Q: The target is a bacterial plasmid stabilization system protein: MYQVIVLPKALKDLSNLDKSIAKRVTDKLMWLSDKIETINPLALKSNLSGFYKLKIGGYRALYDIDHIKKIIYVHKIGHRKEIYKY

The starting binder is a nanobody: QVQLVESGGGSVQAGGSLRLSCAASGQTSSINVMGWFRQAPGKEREGVAALLVGIGITYYADSVKGRFTVSLDNAKNTVYLQMNSLKPEDTALYYCAAATEAYLGFNRESQYDYWGQGTQVTVSA

Folding the sequences together gives this model.
């Protein structure tokens, strides 16, 4: 089972969301951590820099994975229209 | 460095309530998670509840959901565990813990950098 660490930028992003939305985001990240070992590796797609996006309704969480340490690092959280503006 | 001091333990009859406190001092601005663990006699220490500081998102063990509430008073750097509808199975030494990394979830001891010495809770049938 993987652990989830919310990096400082993503932690600030969470603090700016309504609490109900922040809870949905963290719940979906916990779901991902439980399921990541059962997900077909070919179904996981990343951009060229090795980052992945998790869809939570209209929001996205940008993350990468250290498979040796079994850690998911969350780098950024935002609305899908705005996640690339920073 | 961060120091954690628990208080509020004691003896209570089944069905009663207690509120535990954990006062944090030192470099408390570095803390992103505060949590509670417990260890019953003859058992391994287990996670009870945790709170993601600043955001207020909370996590609970299934065995305490609906009965226990974790909360934080930022002005006092104090986390609380309100324990209602106590059962004899809740009898344990309760530890406060804090982490500098913003882990989601709560129940792995290795996630926590700082620990209190524990406060005893005893629930009589």
């Amino acid at each position: 089972m993987y652990q989830v660490i919310v990096l400082p930028k993503a932690l600030k992003d969470l603090s700016n969301l309504d609490k109900s939305i922040a809870k949905r985001v963290t719940d979906k990240l916990m779901w991902l951590s439980d399921k990541i070992e059962t997900i077909n590796p070919l179904a996981l797609k990343s951009n060229l820099s090795g980052f992945y996006k998790l869809k939570i309704g209209g929001y996205r969480a940008l993350y990468d994975i250290d498979h040796i340490k079994k850690i998911i690092y969350v780098h950024k959280i935002g609305h899908r229209k705005e996640i690339y503006k920073y | 460095q961060v120091q954690l001091v628990e208080s509020g333990g004691g003896s209570v009859q089944a069905g009663g309530s207690l509120r535990l406190s954990c006062a944090a001092s030192g470099q408390t601005s570095s803390i992103n998670v505060m949590g509670w663990f417990r260890q019953a006699p003859g058992k391994e220490r287990e996670g009870v509840a945790a709170l993601l500081v600043g955001i207020g998102i909370t996590y609970y063990a299934d065995s305490v959901k609906g009965r226990f509430t974790v909360s934080l008073d930022n002005a006092k750097n104090t986390v609380y565990l309100q324990m209602n509808s106590l059962k004899p199975e809740d009898t344990a030494l309760y530890y406060c813990a804090a982490a500098t990394e913003a882990y989601l979830g709560f129940n792995r001891e290795s996630q926590y950098d700082y620990w209190g010495q524990g406060t005893q809770v005893t629930v009589s049938a």

Where do they meet?

A: The site spans the target's strand residues Q3 to V6 and its helical residues L11, L14, S15, K19, A22, K23, T26, L29 and M30. The nanobody's CDR2 lies against the helices. In CDR3, A102 and L104 pair backbone to backbone with the target's V6 and V4. Numbering runs sequentially along each chain, without an antibody scheme. All structures and substitution effects here come from computation, and none is measured.

Q: Should I55→G and A102→Y go into the affinity-maturation round?

A: No; they are predicted to undermine binding severely. In the parent sequence, the best design so far, I55 covers the target's L11, L14 and S15, and A102 sits against its L11. Glycine removes a hydrophobic side chain and tyrosine may crowd the strand pairing, but the candidate has no reliable pose to check this against.

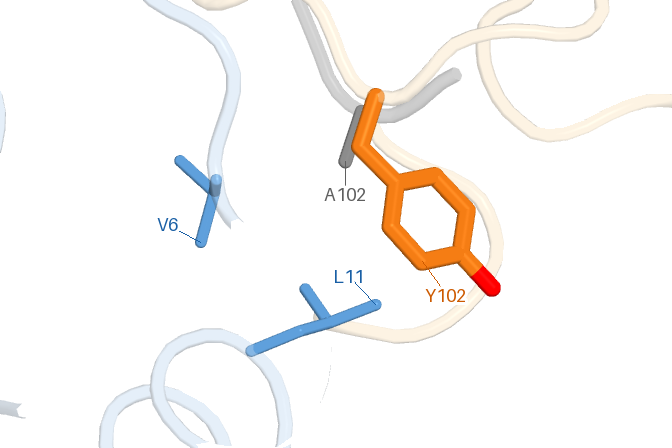
A102→Y near the target's V6 and L11, with the old side chain gray, the new one orange and target residues blue. In every panel, a dashed line is a polar contact in that particular model; only those that persist from model to model count as bonds in the text.

Q: Is predicted binding better after I55→G, I57→L and T58→K, or not?

A: It's worse. G55 only grazes the target's S15, while L57 exchanges the target's K23 for L14 and T26. The binder also loses backbone hydrogen bonds from positions 56 and 58 to the target's K19 and K23, so CDR2 seems less well seated.

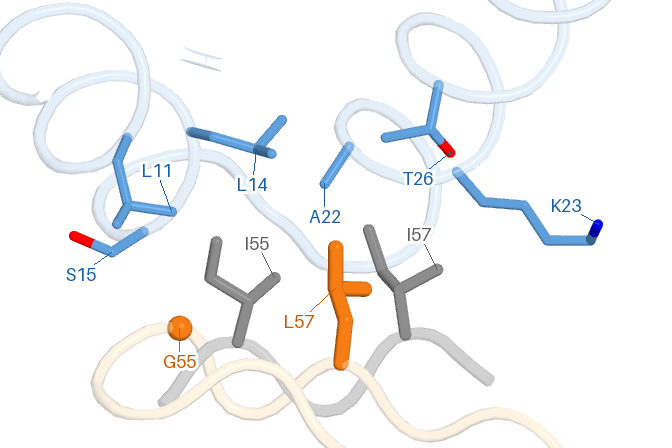
I57→L and I55→G with the target's L11, L14, S15, A22, K23 and T26.

Q: Describe the change in predicted affinity resulting from L104→V and G105→Y.

A: Predicted affinity falls. L104 nestles among the target's V4, V6, T26, L29 and M30. The shorter valine keeps the backbone pairing but no longer reaches V6. Y105 adds contact with the target's M1 and M30, which may not make up for a less filled pocket.

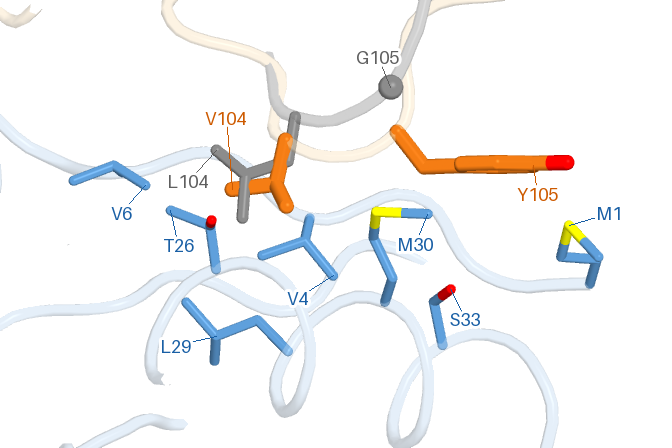
L104→V and G105→Y with the target's M1, V4, V6, T26, L29 and M30.

Q: Should I57→L, E101→Y and A102→G go into the maturation round?

A: No; modelled binding suffers badly, and no dependable pose emerges. In the parent sequence, I57 lies against the target's A22 and K23, and E101 brushes its I5. Glycine at 102 could loosen the backbone that pairs with the target's V6, though any of these substitutions may be responsible.

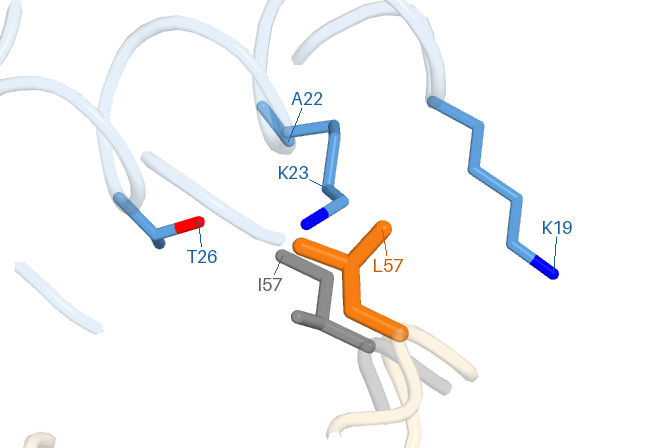
I57→L with the target's K19, A22, K23 and T26.

Q: Is binding expected to be better after R108→S and Q111→M, or not?

A: Better, yes, and this becomes the parent sequence. S108 gives up most of arginine's contact with the target's Q3, but M111 settles against Q3 and I5, where glutamine only skimmed Q3. The binder's E101 also meets I5, while Y103 leaves it. Methionine's flexible, nonpolar chain plausibly suits this strand surface, although the two substitutions share the credit.

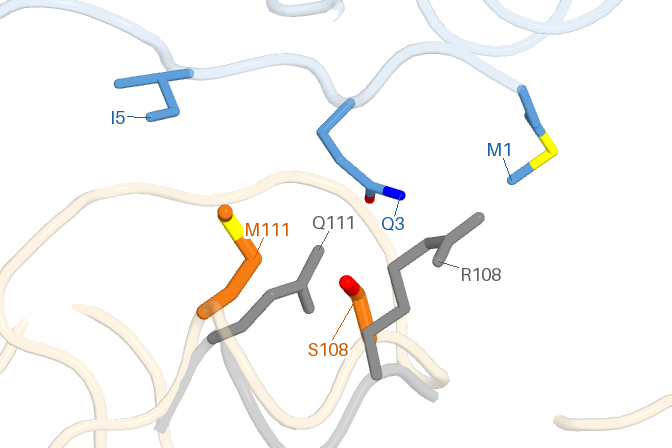
R108→S and Q111→M with the target's M1, Q3 and I5.

Q: How does predicted affinity change with I55→Y, T58→N and L104→R?

A: It falls sharply, leaving no trustworthy pose. Arginine would bring a charge into the largely hydrophobic pocket that holds L104, a likely cost. Tyrosine may also be too large beside the target's L14 and S15, and the fate of T58's backbone bond to the target's K23 is unknown.

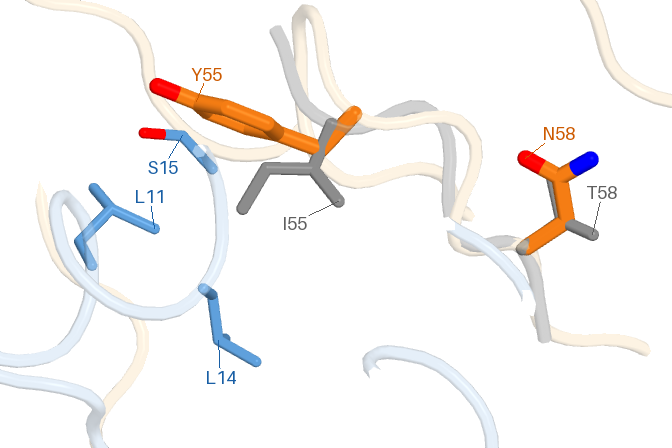
I55→Y and T58→N laid onto the earlier design's pose, with the target's L11, L14 and S15.

Q: Should G56→Q, Y59→Q and Y103→W go forward for maturation?

A: No; they are predicted to weaken binding. Position 56 loses its backbone hydrogen bond to the target's K19, and position 59 loses the parent sequence's bond to the target's T26. W103 shifts from the target's Q3 to I5, and A102 loses side-chain contact with the target's V6. A new bond from S108 to Q3 apparently does not compensate.

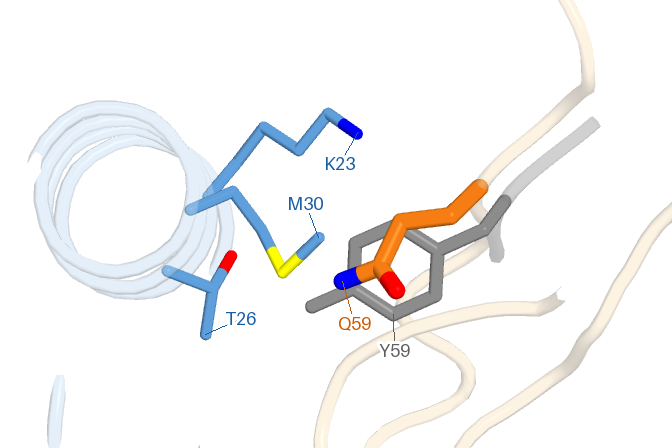
Y59→Q with the target's K23, T26 and M30.

Q: Is modelled binding better after L52→I, I55→P and L104→Y, or not?

A: It's much worse, with no convincing pose. In the parent sequence, L52 rests on the target's L11, and I55 on its L14 and S15. Proline could distort CDR2, and tyrosine's ring and hydroxyl may fit poorly in leucine's pocket, but both are inferences.

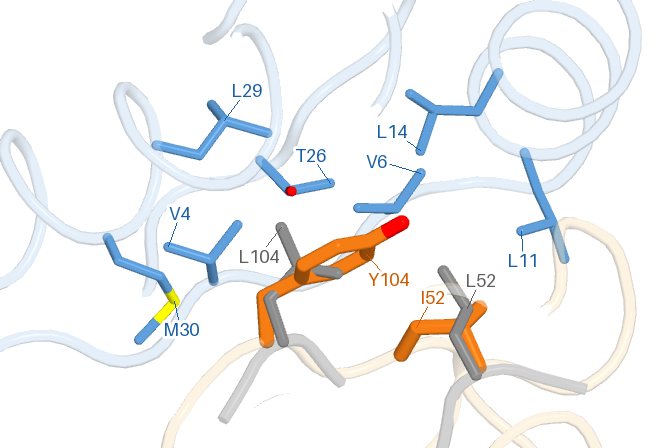
L104→Y and L52→I with the target's V4, V6, L11, L14, T26, L29 and M30.

Q: Describe the change in predicted affinity from G56→D, E101→Y and A102→I.

A: Predicted affinity drops steeply, and the binder cannot be placed reliably. G56 normally bonds to the target's K19, and E101 touches its I5. A102 fits against the target's V6 and L11, where a branched side chain may lack room. The accompanying substitutions keep that explanation tentative.

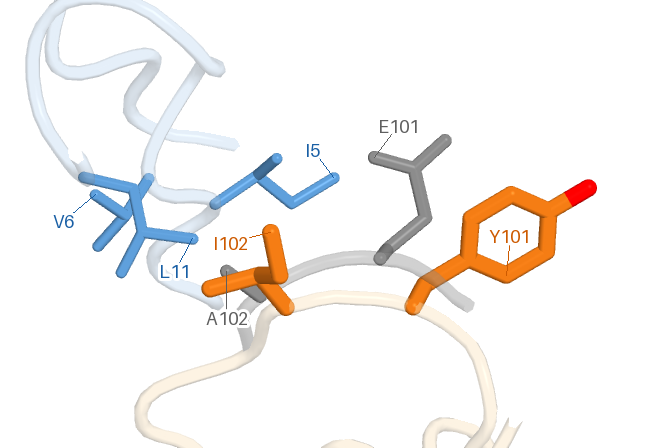
A102→I and E101→Y with the target's I5, V6 and L11.

Q: Should I57→T and Y59→P go into the maturation round?

A: They are optional; predicted binding is about the same, and the parent sequence stays. T57 gives up the target's A22 and K23 but hydrogen-bonds to its T26, perhaps replacing the bond lost with Y59. P59 still touches the target's M30. Along the strand, Y103 gains a bond to the target's Q3 while L104 loses contact with its V6.

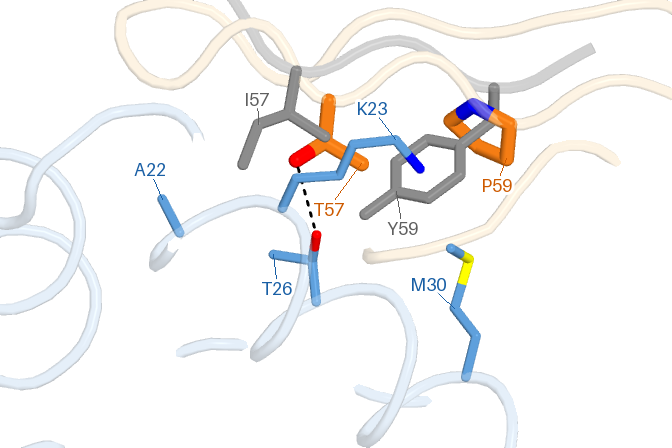
I57→T and Y59→P with the target's A22, K23, T26 and M30.

Q: Is predicted binding better after I55→T and L104→F, or not?

A: It's far worse. The more polar T55 keeps the target's S15 but loses L14, which the binder's I57 picks up, and E101 leaves the target's I5. F104 retains all of leucine's partners, so the contacts hardly explain so large a drop. The ring may strain the pocket.

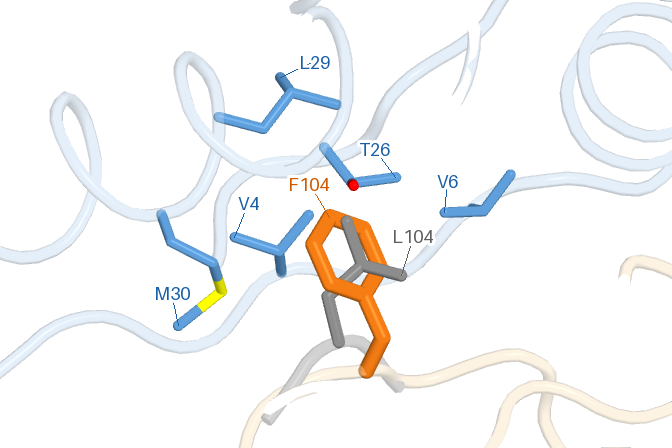
L104→F with the target's V4, V6, T26, L29 and M30.

Q: What happens to predicted affinity with I55→V, T58→A and Y103→F?

A: It rises, and this candidate becomes the parent sequence. V55 still covers the target's L14 and S15, while A58 drops the backbone bond to its K23. F103 touches the target's I5 as well as Q3, and both L104's backbone and S108 gain hydrogen bonds to Q3. A closer fit along the strand may be the reason, but no substitution is isolated.

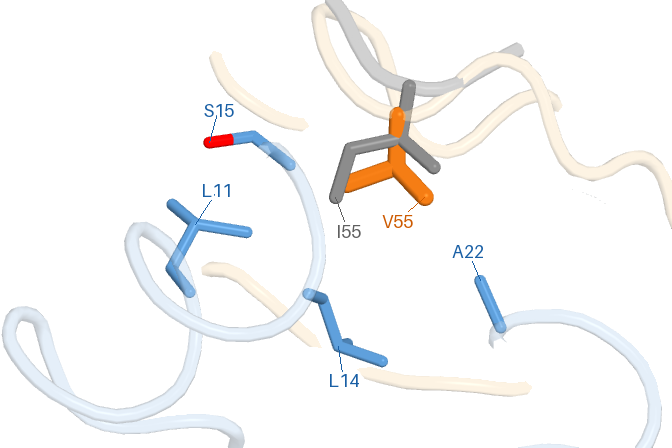
I55→V with the target's L11, L14, S15 and A22.

Q: Should V55→I, F103→Y and M111→Q go into the maturation round?

A: No; these reversions are predicted to undermine binding. I55 adds contact with the target's L11, and Y103 keeps its Q3 and I5. However, Q111 has no lasting contact where methionine covered both, and L104's backbone bond to Q3 disappears. Those losses again suggest that the strand matters.

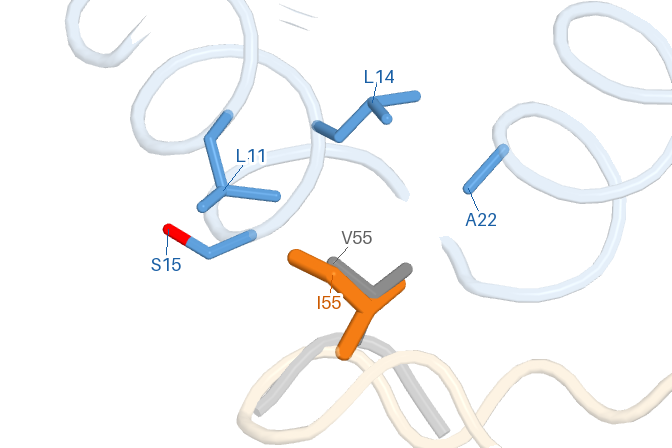
V55→I with the target's L11, L14, S15 and A22.

Q: Is computed binding better after L52→I and S108→R, or not?

A: Not better; it's essentially unchanged, so neither is kept. I52 withdraws from the target's L11 as the binder's N32 comes into contact with it. R108 bonds to the target's Q3, as serine does, and also to its M1 backbone, but F103 loses the target's I5. The gains and losses seem to cancel.

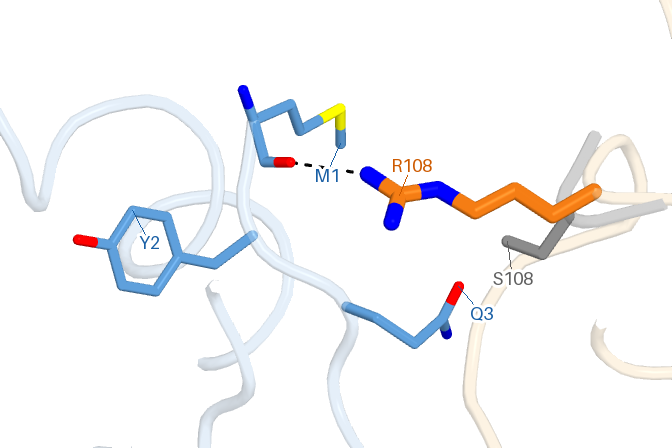
S108→R with the target's M1, Y2 and Q3.

Q: Describe the change in predicted affinity resulting from G56→K and F103→Y.

A: Predicted affinity falls. G56 is only just in touch with the target's K19 in this parent sequence, and K56 makes a backbone bond to it. A58 and Y59 gain bonds to the target's K23 and T26. Yet Y103 loses the target's I5, and L104 its bond to the target's Q3. The strand losses may outweigh these gains, or the added lysine may be unwelcome near the target's own.

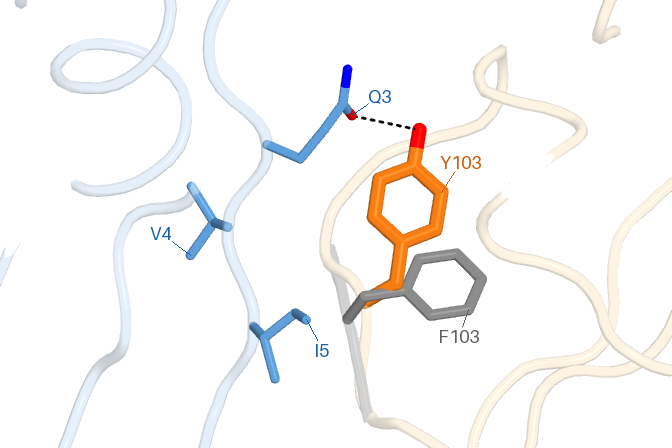
F103→Y with the target's Q3, V4 and I5.

Q: Should Y59→F and L104→I go forward for maturation?

A: They are optional; modelled binding hardly moves, and the parent sequence stands. F59 sits more firmly on the target's T26 and M30. I104, the same size as leucine, keeps the pocket contacts and the pairing with the target's V4. Offsetting this, it loses the bond to the target's Q3, F103 slips off the strand, and M111 leaves Q3.

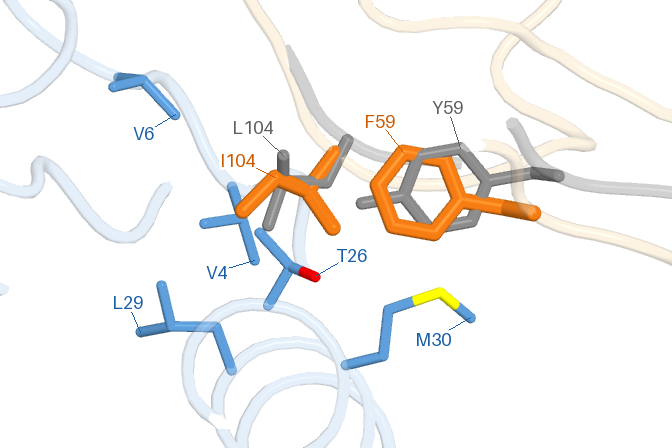
L104→I and Y59→F with the target's V4, V6, T26, L29 and M30.

Q: Is predicted binding better after I57→R, Y59→M and L104→A, or not?

A: It's worse. R57 forms a salt bridge with the target's D27 and a hydrogen bond with its T26, but lies near its like-charged K23. M59 touches the target's M30. A104 reaches only the target's V4, and F103 loses the strand. The emptied pocket is a plausible main cost.

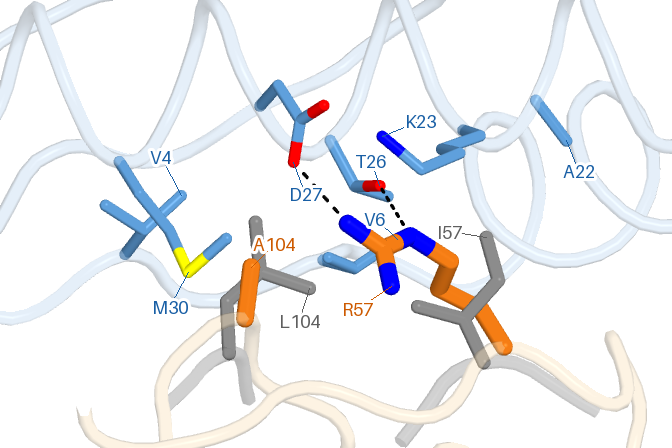
L104→A and I57→R with the target's V4, V6, A22, K23, T26, D27 and M30.

Q: How does predicted affinity respond to F103→Y, L104→F and M111→N?

A: It falls a long way. Y103 keeps its contacts and F104 still occupies the pocket, but the backbone bond to the target's Q3 is lost. N111 replaces methionine's nonpolar contact with a hydrogen bond to Q3, and E101 leaves the target's I5. Both candidates with F104 fare very poorly, which casts suspicion on the ring without isolating it.

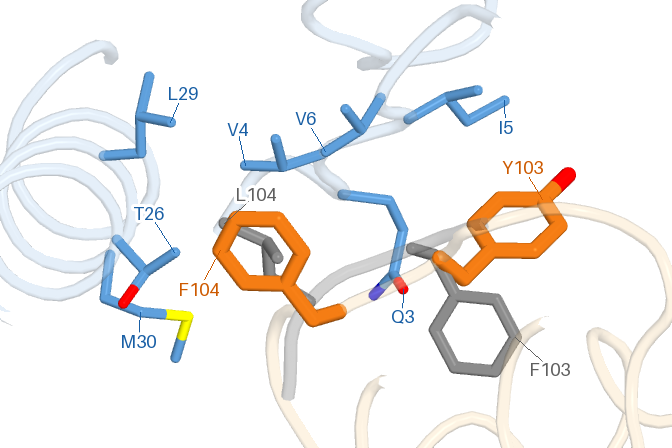
L104→F and F103→Y with the target's Q3, V4, I5, V6, T26, L29 and M30.

Q: Which design comes out best overall?

A: The one carrying I55→V, T58→A, Y103→F, R108→S and Q111→M. It is predicted to bind better than the start, with a confidently modelled interface: QVQLVESGGGSVQAGGSLRLSCAASGQTSSINVMGWFRQAPGKEREGVAALLVGVGIAYYADSVKGRFTVSLDNAKNTVYLQMNSLKPEDTALYYCAAATEAFLGFNSESMYDYWGQGTQVTVSA

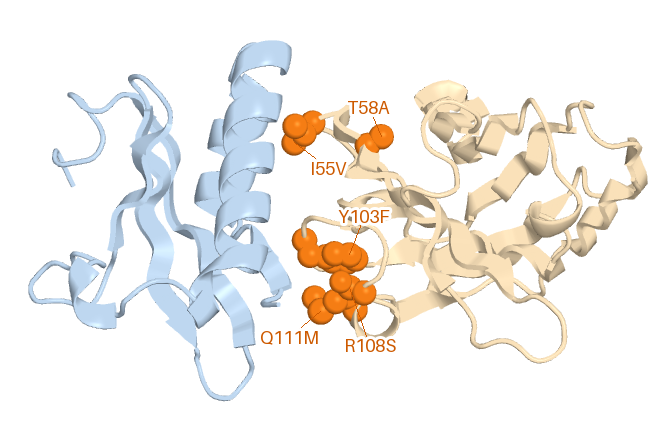
The final complex, with the target pale blue, the binder pale orange and side chains that differ from the start as orange spheres.

Q: What does this target want from a binder?

A: The predictions favor a CDR3 that pairs with the target's V4 and V6 through the backbone at 104 and 102. Position 104 suits leucine, or perhaps isoleucine, to fill the pocket lined by the target's V4, V6, T26, L29 and M30. Alanine appears to suit the space at 102, and F103 with M111 gives favored nonpolar cover over the target's Q3 and I5.

In CDR2, the predictions favor a branched hydrophobic residue such as valine at 55, against the target's L14 and S15. Positions 57, 59 and 108 seem more tolerant, and the backbone bond from 58 looks dispensable.

They argue against aromatic, charged or undersized residues at 104, against replacing A102 or G56, and against glycine, proline, threonine or tyrosine at 55. Because substitutions come in groups, these preferences are inferred across candidates. Extra hydrogen bonds seem a poor trade for a well-filled pocket and a well-covered strand.